A binder at this site has to cover exposed hydrophobic side chains, including leucine, methionine and phenylalanine, while accommodating the amides and charges that lie among them. Burying the former is usually favorable, but burying a polar group without a partner has a cost. The target is a carrier domain-containing protein from Streptomyces, and the site spans helices and adjoining loops.

Target sequence: MERSTASEPPTLDELREAVAGLLGTTPEDIPVDGNLLQLGVDSICVMRLVNGWRRAGLRVSSRELFAEPTLLAWHRHLDALGHDTSGEARR

The starting binder is an antibody Fv: VH: EVQLVESGGNLVQPGGSLRLSCEVSGFTVSSYEMSWVRQAPGQGLEWLSIIAVLGITKYAESVKDRFTISRPDSKNTLYLQMNSLRAEDTGTYFCARMIISLRNANEVWGQGTTVTVSS VL: DIQMTQSPSSLSASVGDRVTITCQASQDVIFLLNWYQQKPGKAPKLLIYGADILHTGVSSKFSGSGSGTHFTLTISSLQPEDIATYYCQQLFSYPWSFGGGTKVEIK

Folding the sequences together gives this model.
Amino acid sequence: MERSTASEPPTLDELREAVAGLLGTTPEDIPVDGNLLQLGVDSICVMRLVNGWRRAGLRVSSRELFAEPTLLAWHRHLDALGHDTSGEARR
Amino acid sequence: EVQLVESGGNLVQPGGSLRLSCEVSGFTVSSYEMSWVRQAPGQGLEWLSIIAVLGITKYAESVKDRFTISRPDSKNTLYLQMNSLRAEDTGTYFCARMIISLRNANEVWGQGTTVTVSS
Amino acid sequence: DIQMTQSPSSLSASVGDRVTITCQASQDVIFLLNWYQQKPGKAPKLLIYGADILHTGVSSKFSGSGSGTHFTLTISSLQPEDIATYYCQQLFSYPWSFGGGTKVEIK
């Protein structure tokens, strides 16, 4: 089970699949270093992802996701938050 | 040089249809998110629709199910098909190319084409 | 839907004056707020995007500030070429609504 606890951040492949699902396309259409805003990710897509990750205990900032809108940058940000999680209640 | 030129605006009766064209030069239309914005005479700007690079479309509620944005790959042109036109659809219609930036915006605008819906 | 309220709806100022236009969002739009200038009979022109980023080629007399629900556009020294209507637009949530505009004139 690669996804085990509520605090476990998504893998890059899981991010790619989540974004593809929101856009109604396949993961192969989303390059990991591509500009997600150009591909169709908008604030509603971002907030849906953020809300899901916050429910899983990751303290995600939408501002940080908009700062670098690539899967690689999002993965780095989320991975860093997963290591910083101290067992606080989900938000 | 980047340019957008709208055309197809005309006088039409209520219930009629029009197709607006936005011919672009200096870039490939499918490489950018593109939008339509309108302005009624003497009024402010109203966002109508976008088409994203991957083909996802969104519409303002006032035009949903009546207007269709499209960009056939073979023509390097953005279209707005407008059906079931109403008097409140009267105005100047602008196409715009969205900026490639982390903070989105209508970066490059055409000069507009005028639609009049009148009996 | 997010309503954008601009104030004032119109203003008159003297050449050289500092002009401030405000835009209030009905919901938090973080920094996804743009400013446009539209001269009579012309297409809108992007001035500021992302609340405070000056678009390439736009005069540095224009500046934007704010976040959340309250935003301002400032013209540091009003000149005759700045006579126009100014619009804000949020791009946080569809529909990407514009404010009602602020018409700027010279006394």
């Amino acid at each position: 089970m690669e996804r085990s606890t509520a605090s476990e951040p998504p893998t890059l492949d899981e991010l790619r699949e989540a974004v593809a699902g929101l856009l109604g396309t396949t993961p192969e259409d989303i390059p990991v270093d591509g500009n997600l805003l150009q591909l169709g990710v908008d604030s509603i897509c971002v907030m849906r992802l953020v809300n899901g990750w916050r429910r899983a205990g990751l303290r995600v900032s939408s501002r940080e996701l908009f700062a670098e809108p690539t899967l690689l940058a999002w993965h780095r940000h989320l991975d860093a938050l997963g290591h910083d999680t101290s067992g606080e209640a989900r938000r | 040089e980047v340019q957008l030129v709208e055309s197809g605006g005309n006088l039409v009766q209520p219930g009629g249809s029009l197709r607006l064209s936005c011919e672009v030069s200096g870039f490939t239309v499918s490489s950018y998110e593109m939008s339509w914005v309108r302005q009624a005479p003497g009024q402010g700007l109203e966002w109508l629709s976008i088409i994203a690079v991957l083909g996802i479309t969104k519409y303002a509620e006032s035009v949903k199910d009546r207007f269709t944005i499209s960009r056939p790959d073979s023509k390097n042109t953005l279209y707005l098909q407008m059906n079931s036109l109403r008097a409140e659809d009267t105005g100047t219609y602008f196409c715009a190319r969205m900026i490639i930036s982390l903070r989105n915006a209508n970066e490059v605008w055409g000069q507009g084409t005028t639609v009049t819906v009148s009996s | 839907d997010i309503q954008m309220t601009q104030s004032p709806s119109s203003l008159s100022a003297s050449v050289g004056d500092r002009v401030t236009i405000t835009c209030q969002a009905s919901q938090d739009v973080i920094f996804l707020l743009n400013w446009y200038q539209q001269k009579p009979g012309k297409a809108p022109k992007l001035l500021i995007y992302g609340a405070d980023i000056l678009h390439t080629g736009v005069s540095s007399k224009f500046s934007g500030s704010g976040s959340g629900t309250h935003f301002t556009l400032t013209i540091s020294s009003l000149q005759p070429e700045d006579i126009a209507t100014y619009y804000c637009q949020q791009l946080f949530s569809y529909p990407w609504s514009f404010g009602g505009g602020t018409k700027v004139e010279i006394k």

Every structure here, and every gain, loss or lack of change in binding, is a computational estimate rather than a measurement. Numbering runs sequentially along each chain, not by an antibody convention. Binder residues are labelled heavy or light; unlabelled residues belong to the target. The baseline is the best design so far, initially the starting Fv.

The first design changes heavy Leu54 to Tyr and heavy Leu102 to Gln. The former leucine, in CDR-H2, rests on the target's Leu39, and the latter, in CDR-H3, on Ala67, Glu68 and Pro69. The variant shows reduced predicted binding and is dropped. No reliable pose emerges, so extra bulk at one site and added polarity at the other are only possible causes.

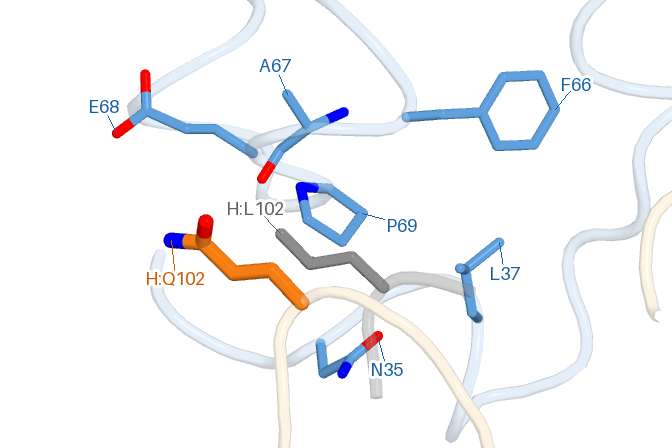
Heavy Leu102 to Gln beside Ala67, Glu68 and Pro69, with the old side chain gray, the new one orange and target residues blue. In every panel, a dashed line is a polar contact in that particular model; the text goes by what most predictions agree on, which may be fewer bonds.

The next design takes heavy Leu54 to Gly and light Phe92 to Ser. The leucine covers Leu39, while the CDR-L3 phenylalanine lies against Ser43 and Met47, with a backbone hydrogen bond to Ser43. The likely effect is that binding gets far weaker, and the baseline stands. The complex cannot be placed with confidence, but both edits remove hydrophobic surface, which plausibly matters.

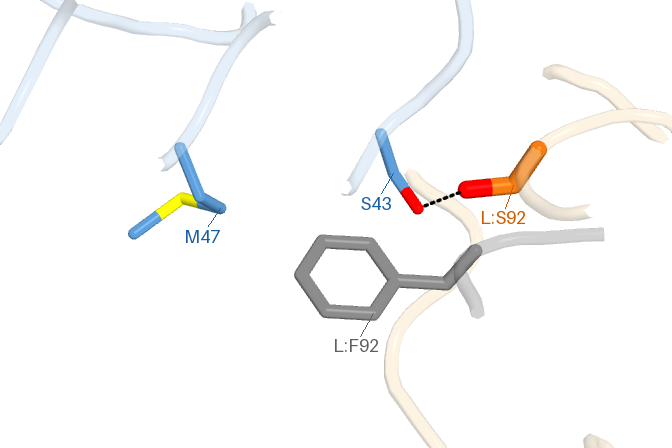
Light Phe92 to Ser, with Ser43 and Met47.

Heavy Ile56 to Lys is paired with light Leu32 to Ser, replacing a CDR-H2 contact with Leu23 and a CDR-L1 contact with Phe66. Next to the baseline, this variant is predicted to bind about equally well, and it is not adopted. The lysine reaches Leu23 and Gly40, while the serine has no lasting contact and light Phe31 leaves Phe66. Gains elsewhere, including a salt bridge from light Asp28 to Arg63, may offset those losses.

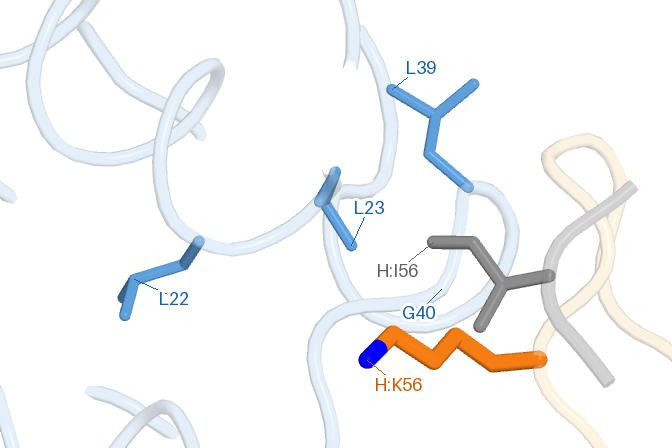
Heavy Ile56 to Lys among Leu22, Leu23, Leu39 and Gly40.

Heavy Lys58 to Leu comes with heavy Leu102 to Tyr. The CDR-H2 lysine only grazes Asp42, and the leucine lies along Ala67 to Pro69. Introducing the pair greatly decreases predicted affinity, so neither is kept. An aromatic ring may be too large for the leucine's place, though there is no dependable pose to check this against.

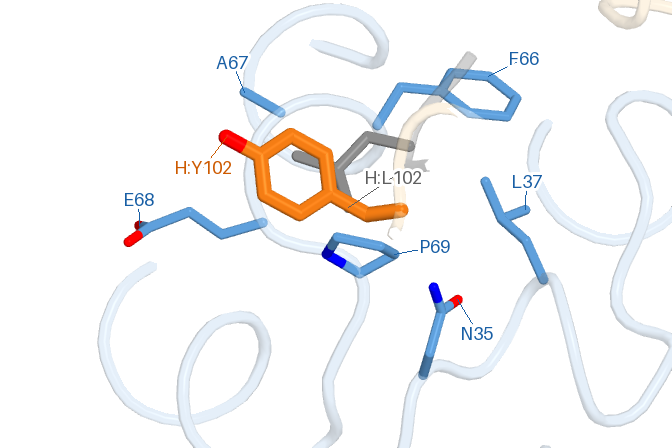
Heavy Leu102 to Tyr near Asn35, Leu37 and Phe66 through Pro69.

Another design changes heavy Ser31 to His, in CDR-H1 at the edge of Gln38, and light Phe31 to Trp, in CDR-L1 against Arg63 and Phe66. Relative to the baseline, the edits seem to disfavor complex formation in the model, and they are discarded. Both enlarge a side chain, but the geometry is too uncertain to establish crowding.

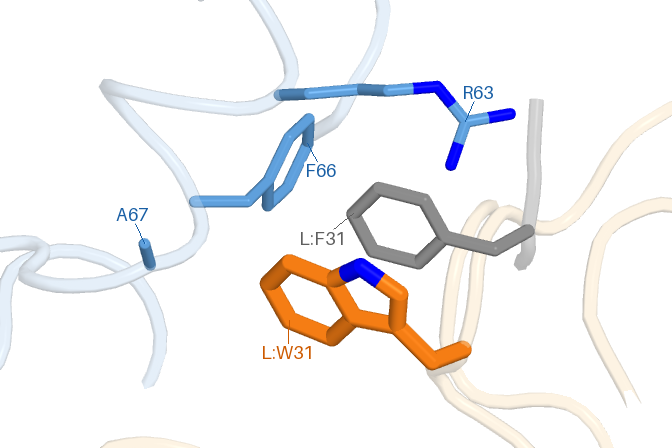
Light Phe31 to Trp, with Arg63, Phe66 and Ala67.

Within CDR-H3, heavy Ile100 to Asn is combined with heavy Leu102 to Ile. The old isoleucine leans on Gln38, and the old leucine on Ala67, Glu68 and Pro69. The variant shows greatly improved predicted binding and becomes the baseline. Heavy Asn100 stays against Gln38 and adds a hydrogen bond to Asn35, while heavy Glu33 and heavy Met98 gain backbone hydrogen bonds to Gln38. Heavy Ile102 merely skims the surface. An amide that complements the target's amides is a plausible explanation, although this design alone cannot separate the edits.

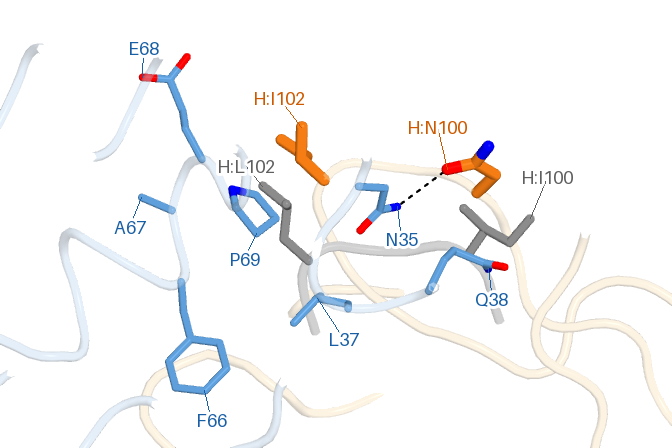
Heavy Ile100 to Asn and heavy Leu102 to Ile, with Asn35, Gln38, Ala67 and Pro69.

Light Leu32 to Ile and light Tyr94 to Phe alter the residues lying against Phe66 and Asp42, respectively. The expected effect is weaker binding, so the baseline stays. Both contacts survive and offer no clear explanation, though the altered branching or the loss of a CDR-L3 hydroxyl beside an acid could contribute.

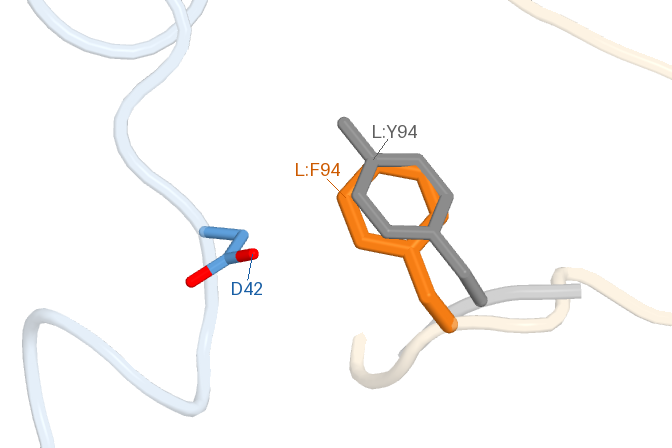
Light Tyr94 to Phe beside Asp42.

Back in CDR-H3, the edits are heavy Ser101 to Asp and heavy Asn104 to Met. The serine has a backbone hydrogen bond to Asn35, and the asparagine brushes Leu37 and Gln38. Next to the baseline, the variant binds far worse in the model and is set aside. The aspartate keeps the backbone bond and the methionine settles on Leu37 and Gln38, but heavy Asn100 loses its bond to Asn35, and light Phe31 and light Ser67 let go of Arg63. The added packing apparently fails to repay these losses.

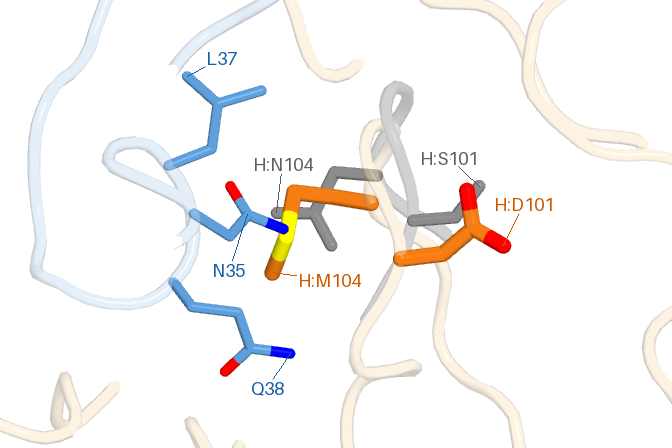
Heavy Ser101 to Asp and heavy Asn104 to Met, with Asn35, Leu37 and Gln38.

A lone edit, heavy Ile102 to Leu, restores the starting residue where isoleucine sits loosely by Leu37, Phe66, Ala67 and Pro69. Introducing it leaves predicted affinity about unchanged, and the baseline keeps isoleucine. The leucine meets Asn35, Glu68 and Pro69 to no evident advantage. Since the isomers are interchangeable here, the earlier large gain points to heavy Asn100.

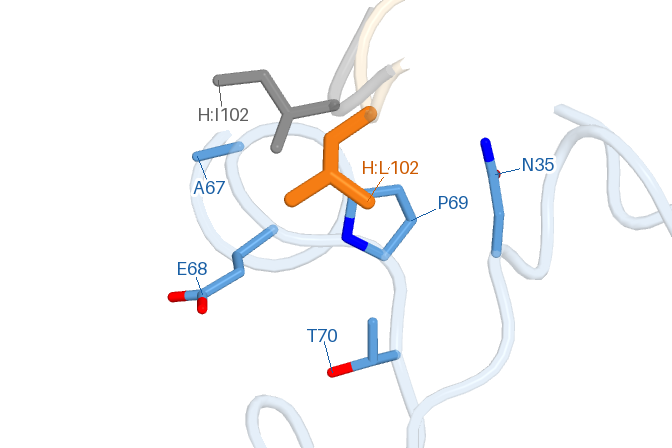
Heavy Ile102 to Leu near Asn35, Glu68 and Pro69.

Light Phe31 to Gln and light Leu32 to Phe move the aromatic ring one place along CDR-L1. Both old residues touch Phe66, and the phenylalanine also meets Arg63 and Ala67. Relative to the baseline, the pair is predicted to strongly disfavor complex formation, and it is dropped. The new ring reaches Leu37 and Phe66, but the glutamine finds no stable partner, and heavy Glu33 and heavy Met98 lose their bonds to Gln38. This suggests that the disturbance spreads across the interface.

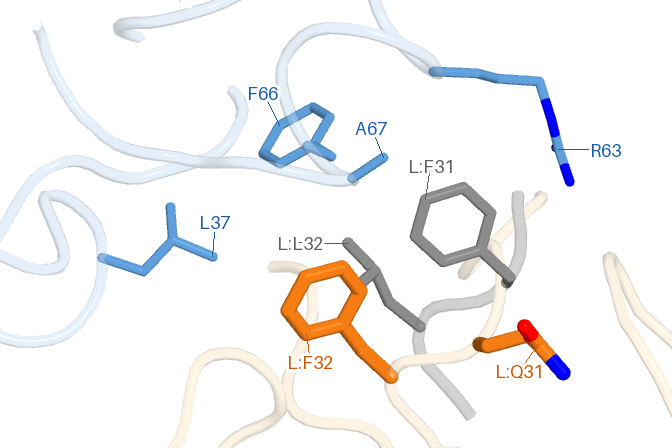
Light Phe31 to Gln and light Leu32 to Phe, with Leu37, Arg63, Phe66 and Ala67.

Light Leu32 to Phe is now paired with light Ile30 to Thr. Both old side chains lie on Phe66, the isoleucine on Arg63 as well. The variant shows sharply reduced predicted binding and is not kept. It yields no trustworthy pose. Suspicion falls on the recurring phenylalanine, but each time its companion edit also removes hydrophobic surface beside Phe66.

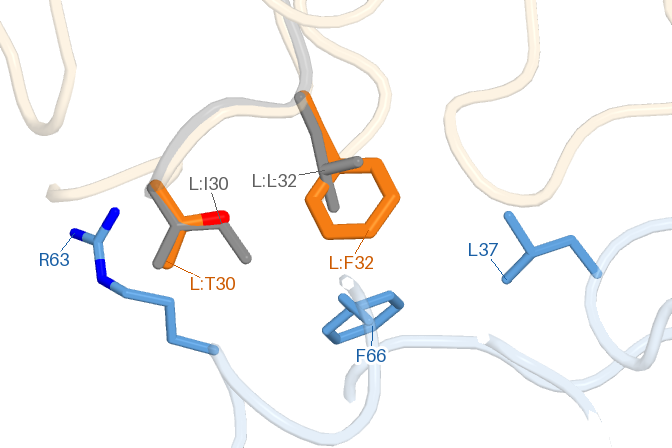
Light Ile30 to Thr and light Leu32 to Phe, laid onto the earlier design's pose, with Leu37, Arg63 and Phe66.

Heavy Arg103 to Gly removes a CDR-H3 side chain that hydrogen bonds to the backbone of Ala67. The expected effect is that binding gets stronger, and this design becomes the baseline. The glycine bonds backbone to backbone with Phe66, heavy Leu54 does likewise with Leu39, and light Ile30 trades Arg63 for Met47. Lacking a side chain probably lets the loop approach more closely. Removing a positive charge may also help, since the arginine sits near Arg63 in the starting complex.

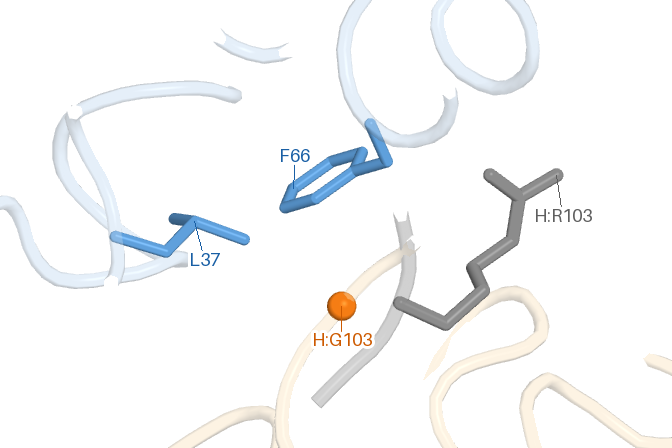
Heavy Arg103 to Gly beside Leu37 and Phe66, with the old binder laid onto the new pose.

Heavy Ile102 to Thr and light Leu32 to Pro replace side chains resting on Ala67 and Phe66, respectively. Next to the baseline, the variant is computed to bind worse, and it is discarded. The threonine keeps its contact and bonds to the Ala67 backbone, but the proline only grazes Ser43, and light Ile30 also leaves Phe66. Uncovering that ring may cost more than the new bond returns.

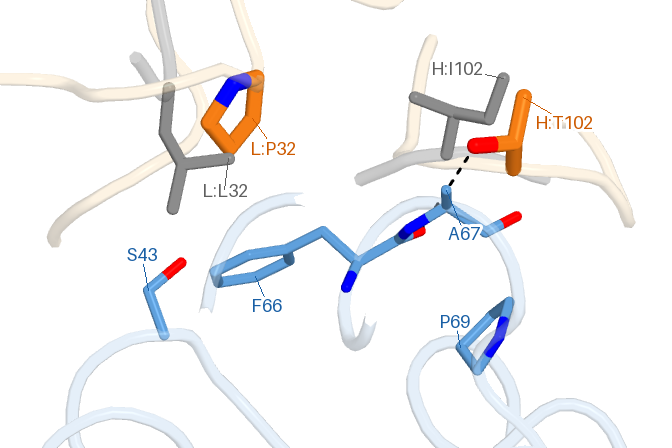
Heavy Ile102 to Thr and light Leu32 to Pro, with Ser43, Phe66, Ala67 and Pro69.

Heavy Gly103 to Ile puts a branched side chain on the residue whose backbone pairs with that of Phe66. Introducing it greatly decreases modelled affinity, so glycine stays. The isoleucine touches Phe66, but the backbone bond disappears, as does the one from heavy Leu54 to Leu39. Glycine thus outperforms both a charged and a hydrophobic residue, suggesting that small size or backbone freedom is what counts.

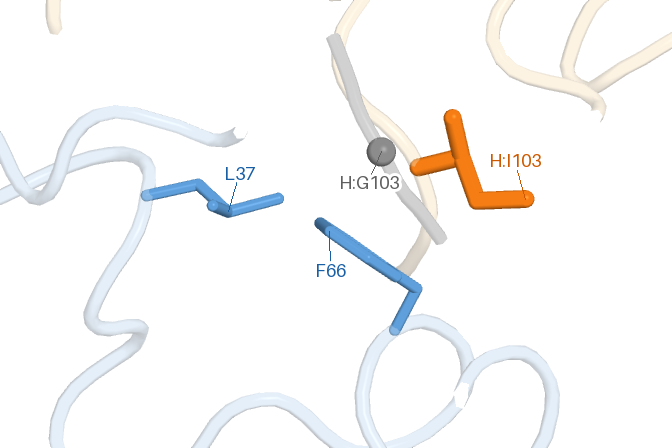
Heavy Gly103 to Ile, with Leu37 and Phe66.

Heavy Tyr32 to Asn is combined with heavy Ile102 to Leu. The CDR-H1 tyrosine scarcely reaches Gln38, and the isoleucine sits on Ala67. Relative to the baseline, the pair seems to favor complex formation in the model, and both edits are carried forward. The leucine spreads over Arg63, Phe66 and Ala67 and bonds backbone to backbone with Phe66. The asparagine remains peripheral, while backbone bonding to Gln38 shifts from heavy Glu33 and heavy Met98 to heavy Ser31. The neighboring glycine may now let leucine fit better, but the gain could equally come from CDR-H1.

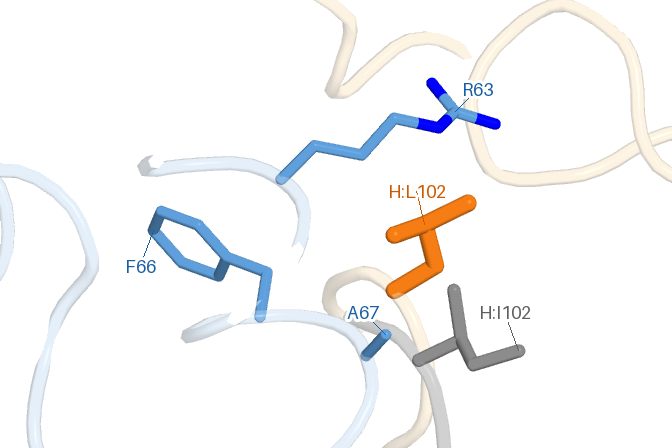
Heavy Ile102 to Leu, with Arg63, Phe66 and Ala67.

Heavy Asn32 to Tyr accompanies heavy Asn100 to Leu. The former asparagine brushes Gln38; the latter lies against Leu37 and Gln38, with a backbone hydrogen bond to Asn35. The variant shows reduced predicted binding, and the baseline holds. Heavy Leu100 retains only Leu37, and the Gln38 bond returns from heavy Ser31 to heavy Glu33. This fits a preference for an amide near Asn35, although the restored tyrosine may share the blame.

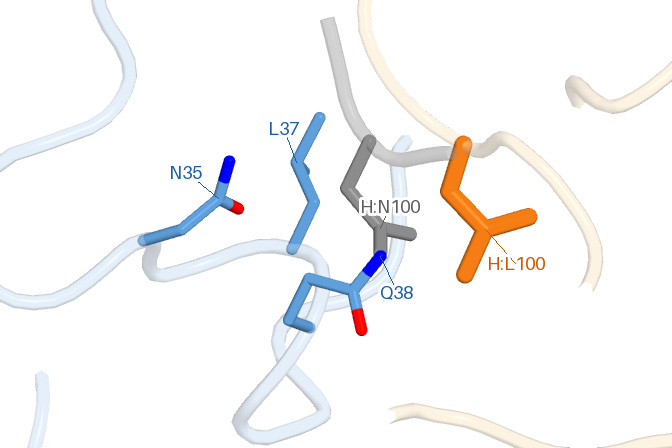
Heavy Asn100 to Leu, with Asn35, Leu37 and Gln38.

Light Ile30 to Trp is paired with light Gly50 to Asp. The isoleucine spans Met47 and Phe66, while the CDR-L2 glycine just reaches Arg63. The expected effect is much weaker binding, and neither edit is kept. The tryptophan adds Val46 and Ser62 to its contacts, and the aspartate makes a backbone hydrogen bond to Arg63. However, heavy Ser31 and heavy Asn100 lose their bonds to Gln38 and Asn35, so added bulk may be levering the heavy chain out of position.

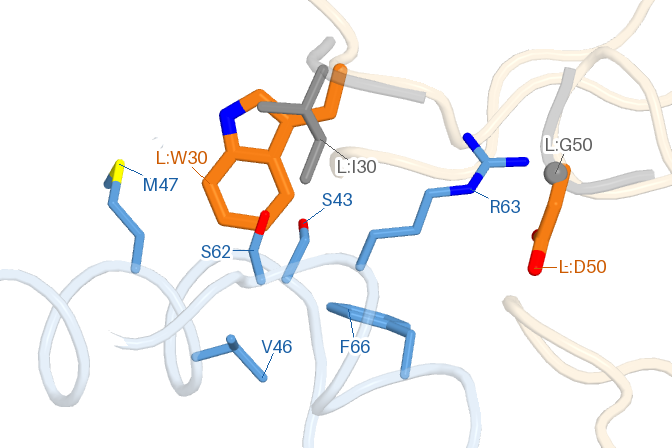
Light Ile30 to Trp and light Gly50 to Asp, with Val46, Met47, Ser62, Arg63 and Phe66.

Heavy Ser31 to His and light Leu32 to Tyr change a residue with a backbone hydrogen bond to Gln38 and one resting on Phe66. Next to the baseline, the variant is predicted to bind far worse and is dropped. The tyrosine touches Ser43 and Phe66, but the histidine loses the Gln38 bond, heavy Leu54 loses its bond to Leu39, and light Ile30 leaves Phe66. Either larger side chain could be preventing a close fit.

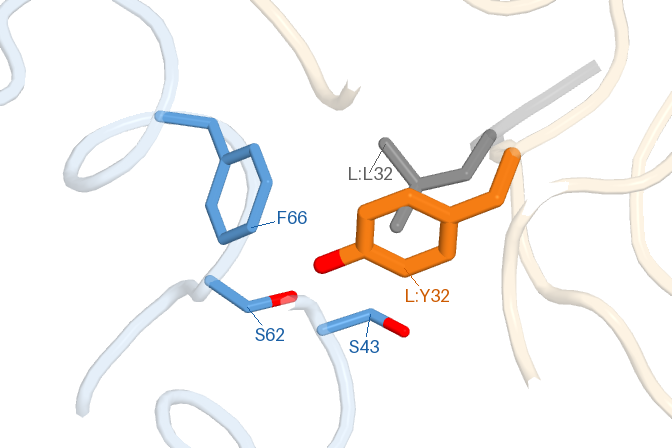
Light Leu32 to Tyr, with Ser43, Ser62 and Phe66.

The best design overall carries heavy Tyr32 to Asn, heavy Ile100 to Asn and heavy Arg103 to Gly, with heavy Leu102 back as it began. It is predicted to bind far better than the start, and its interface is modelled with confidence.

Final sequence: VH: EVQLVESGGNLVQPGGSLRLSCEVSGFTVSSNEMSWVRQAPGQGLEWLSIIAVLGITKYAESVKDRFTISRPDSKNTLYLQMNSLRAEDTGTYFCARMINSLGNANEVWGQGTTVTVSS VL: DIQMTQSPSSLSASVGDRVTITCQASQDVIFLLNWYQQKPGKAPKLLIYGADILHTGVSSKFSGSGSGTHFTLTISSLQPEDIATYYCQQLFSYPWSFGGGTKVEIK

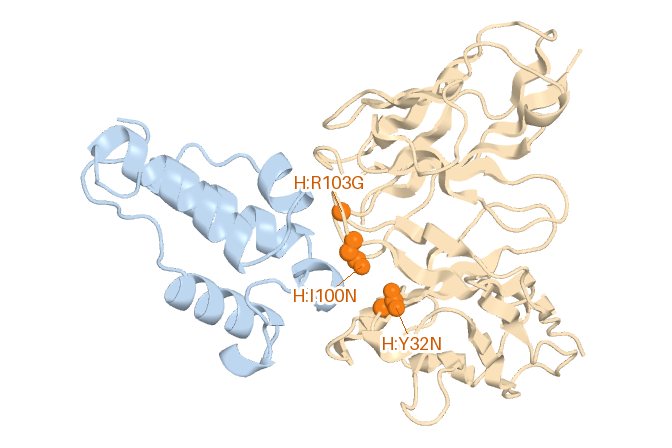
The whole final complex, with the target pale blue, the binder pale orange and side chains that differ from the start as orange spheres.

For this target, the predictions favor close backbone hydrogen bonding surrounded by well-fitted hydrophobic side chains. In CDR-H3, the best-supported choices are an amide at heavy 100, beside Asn35 and Gln38, and glycine at heavy 103. Leucine or isoleucine suits heavy 102 near Phe66 and Ala67, with leucine ahead when it comes with heavy Asn32. Heavy Ser31, heavy Val53 and heavy Leu54 supply backbone bonds to Gln38 and Leu39, while heavy 56 covers Leu23 and may tolerate lysine.

On the other chain, the predictions favor keeping light Ile30, light Phe31 and light Leu32 around Phe66, and light Phe92 over Ile44 and Met47; light Asp52 supplies an opposite charge for Arg63. They argue against a large side chain at heavy 103. Less certainly, because those edits come in pairs, they also argue against larger aromatics in CDR-L1 and most polar replacements of hydrophobic contacts. Extra local packing is not expected to help when it costs the hydrogen bonds to Asn35, Gln38, Leu39 or Phe66.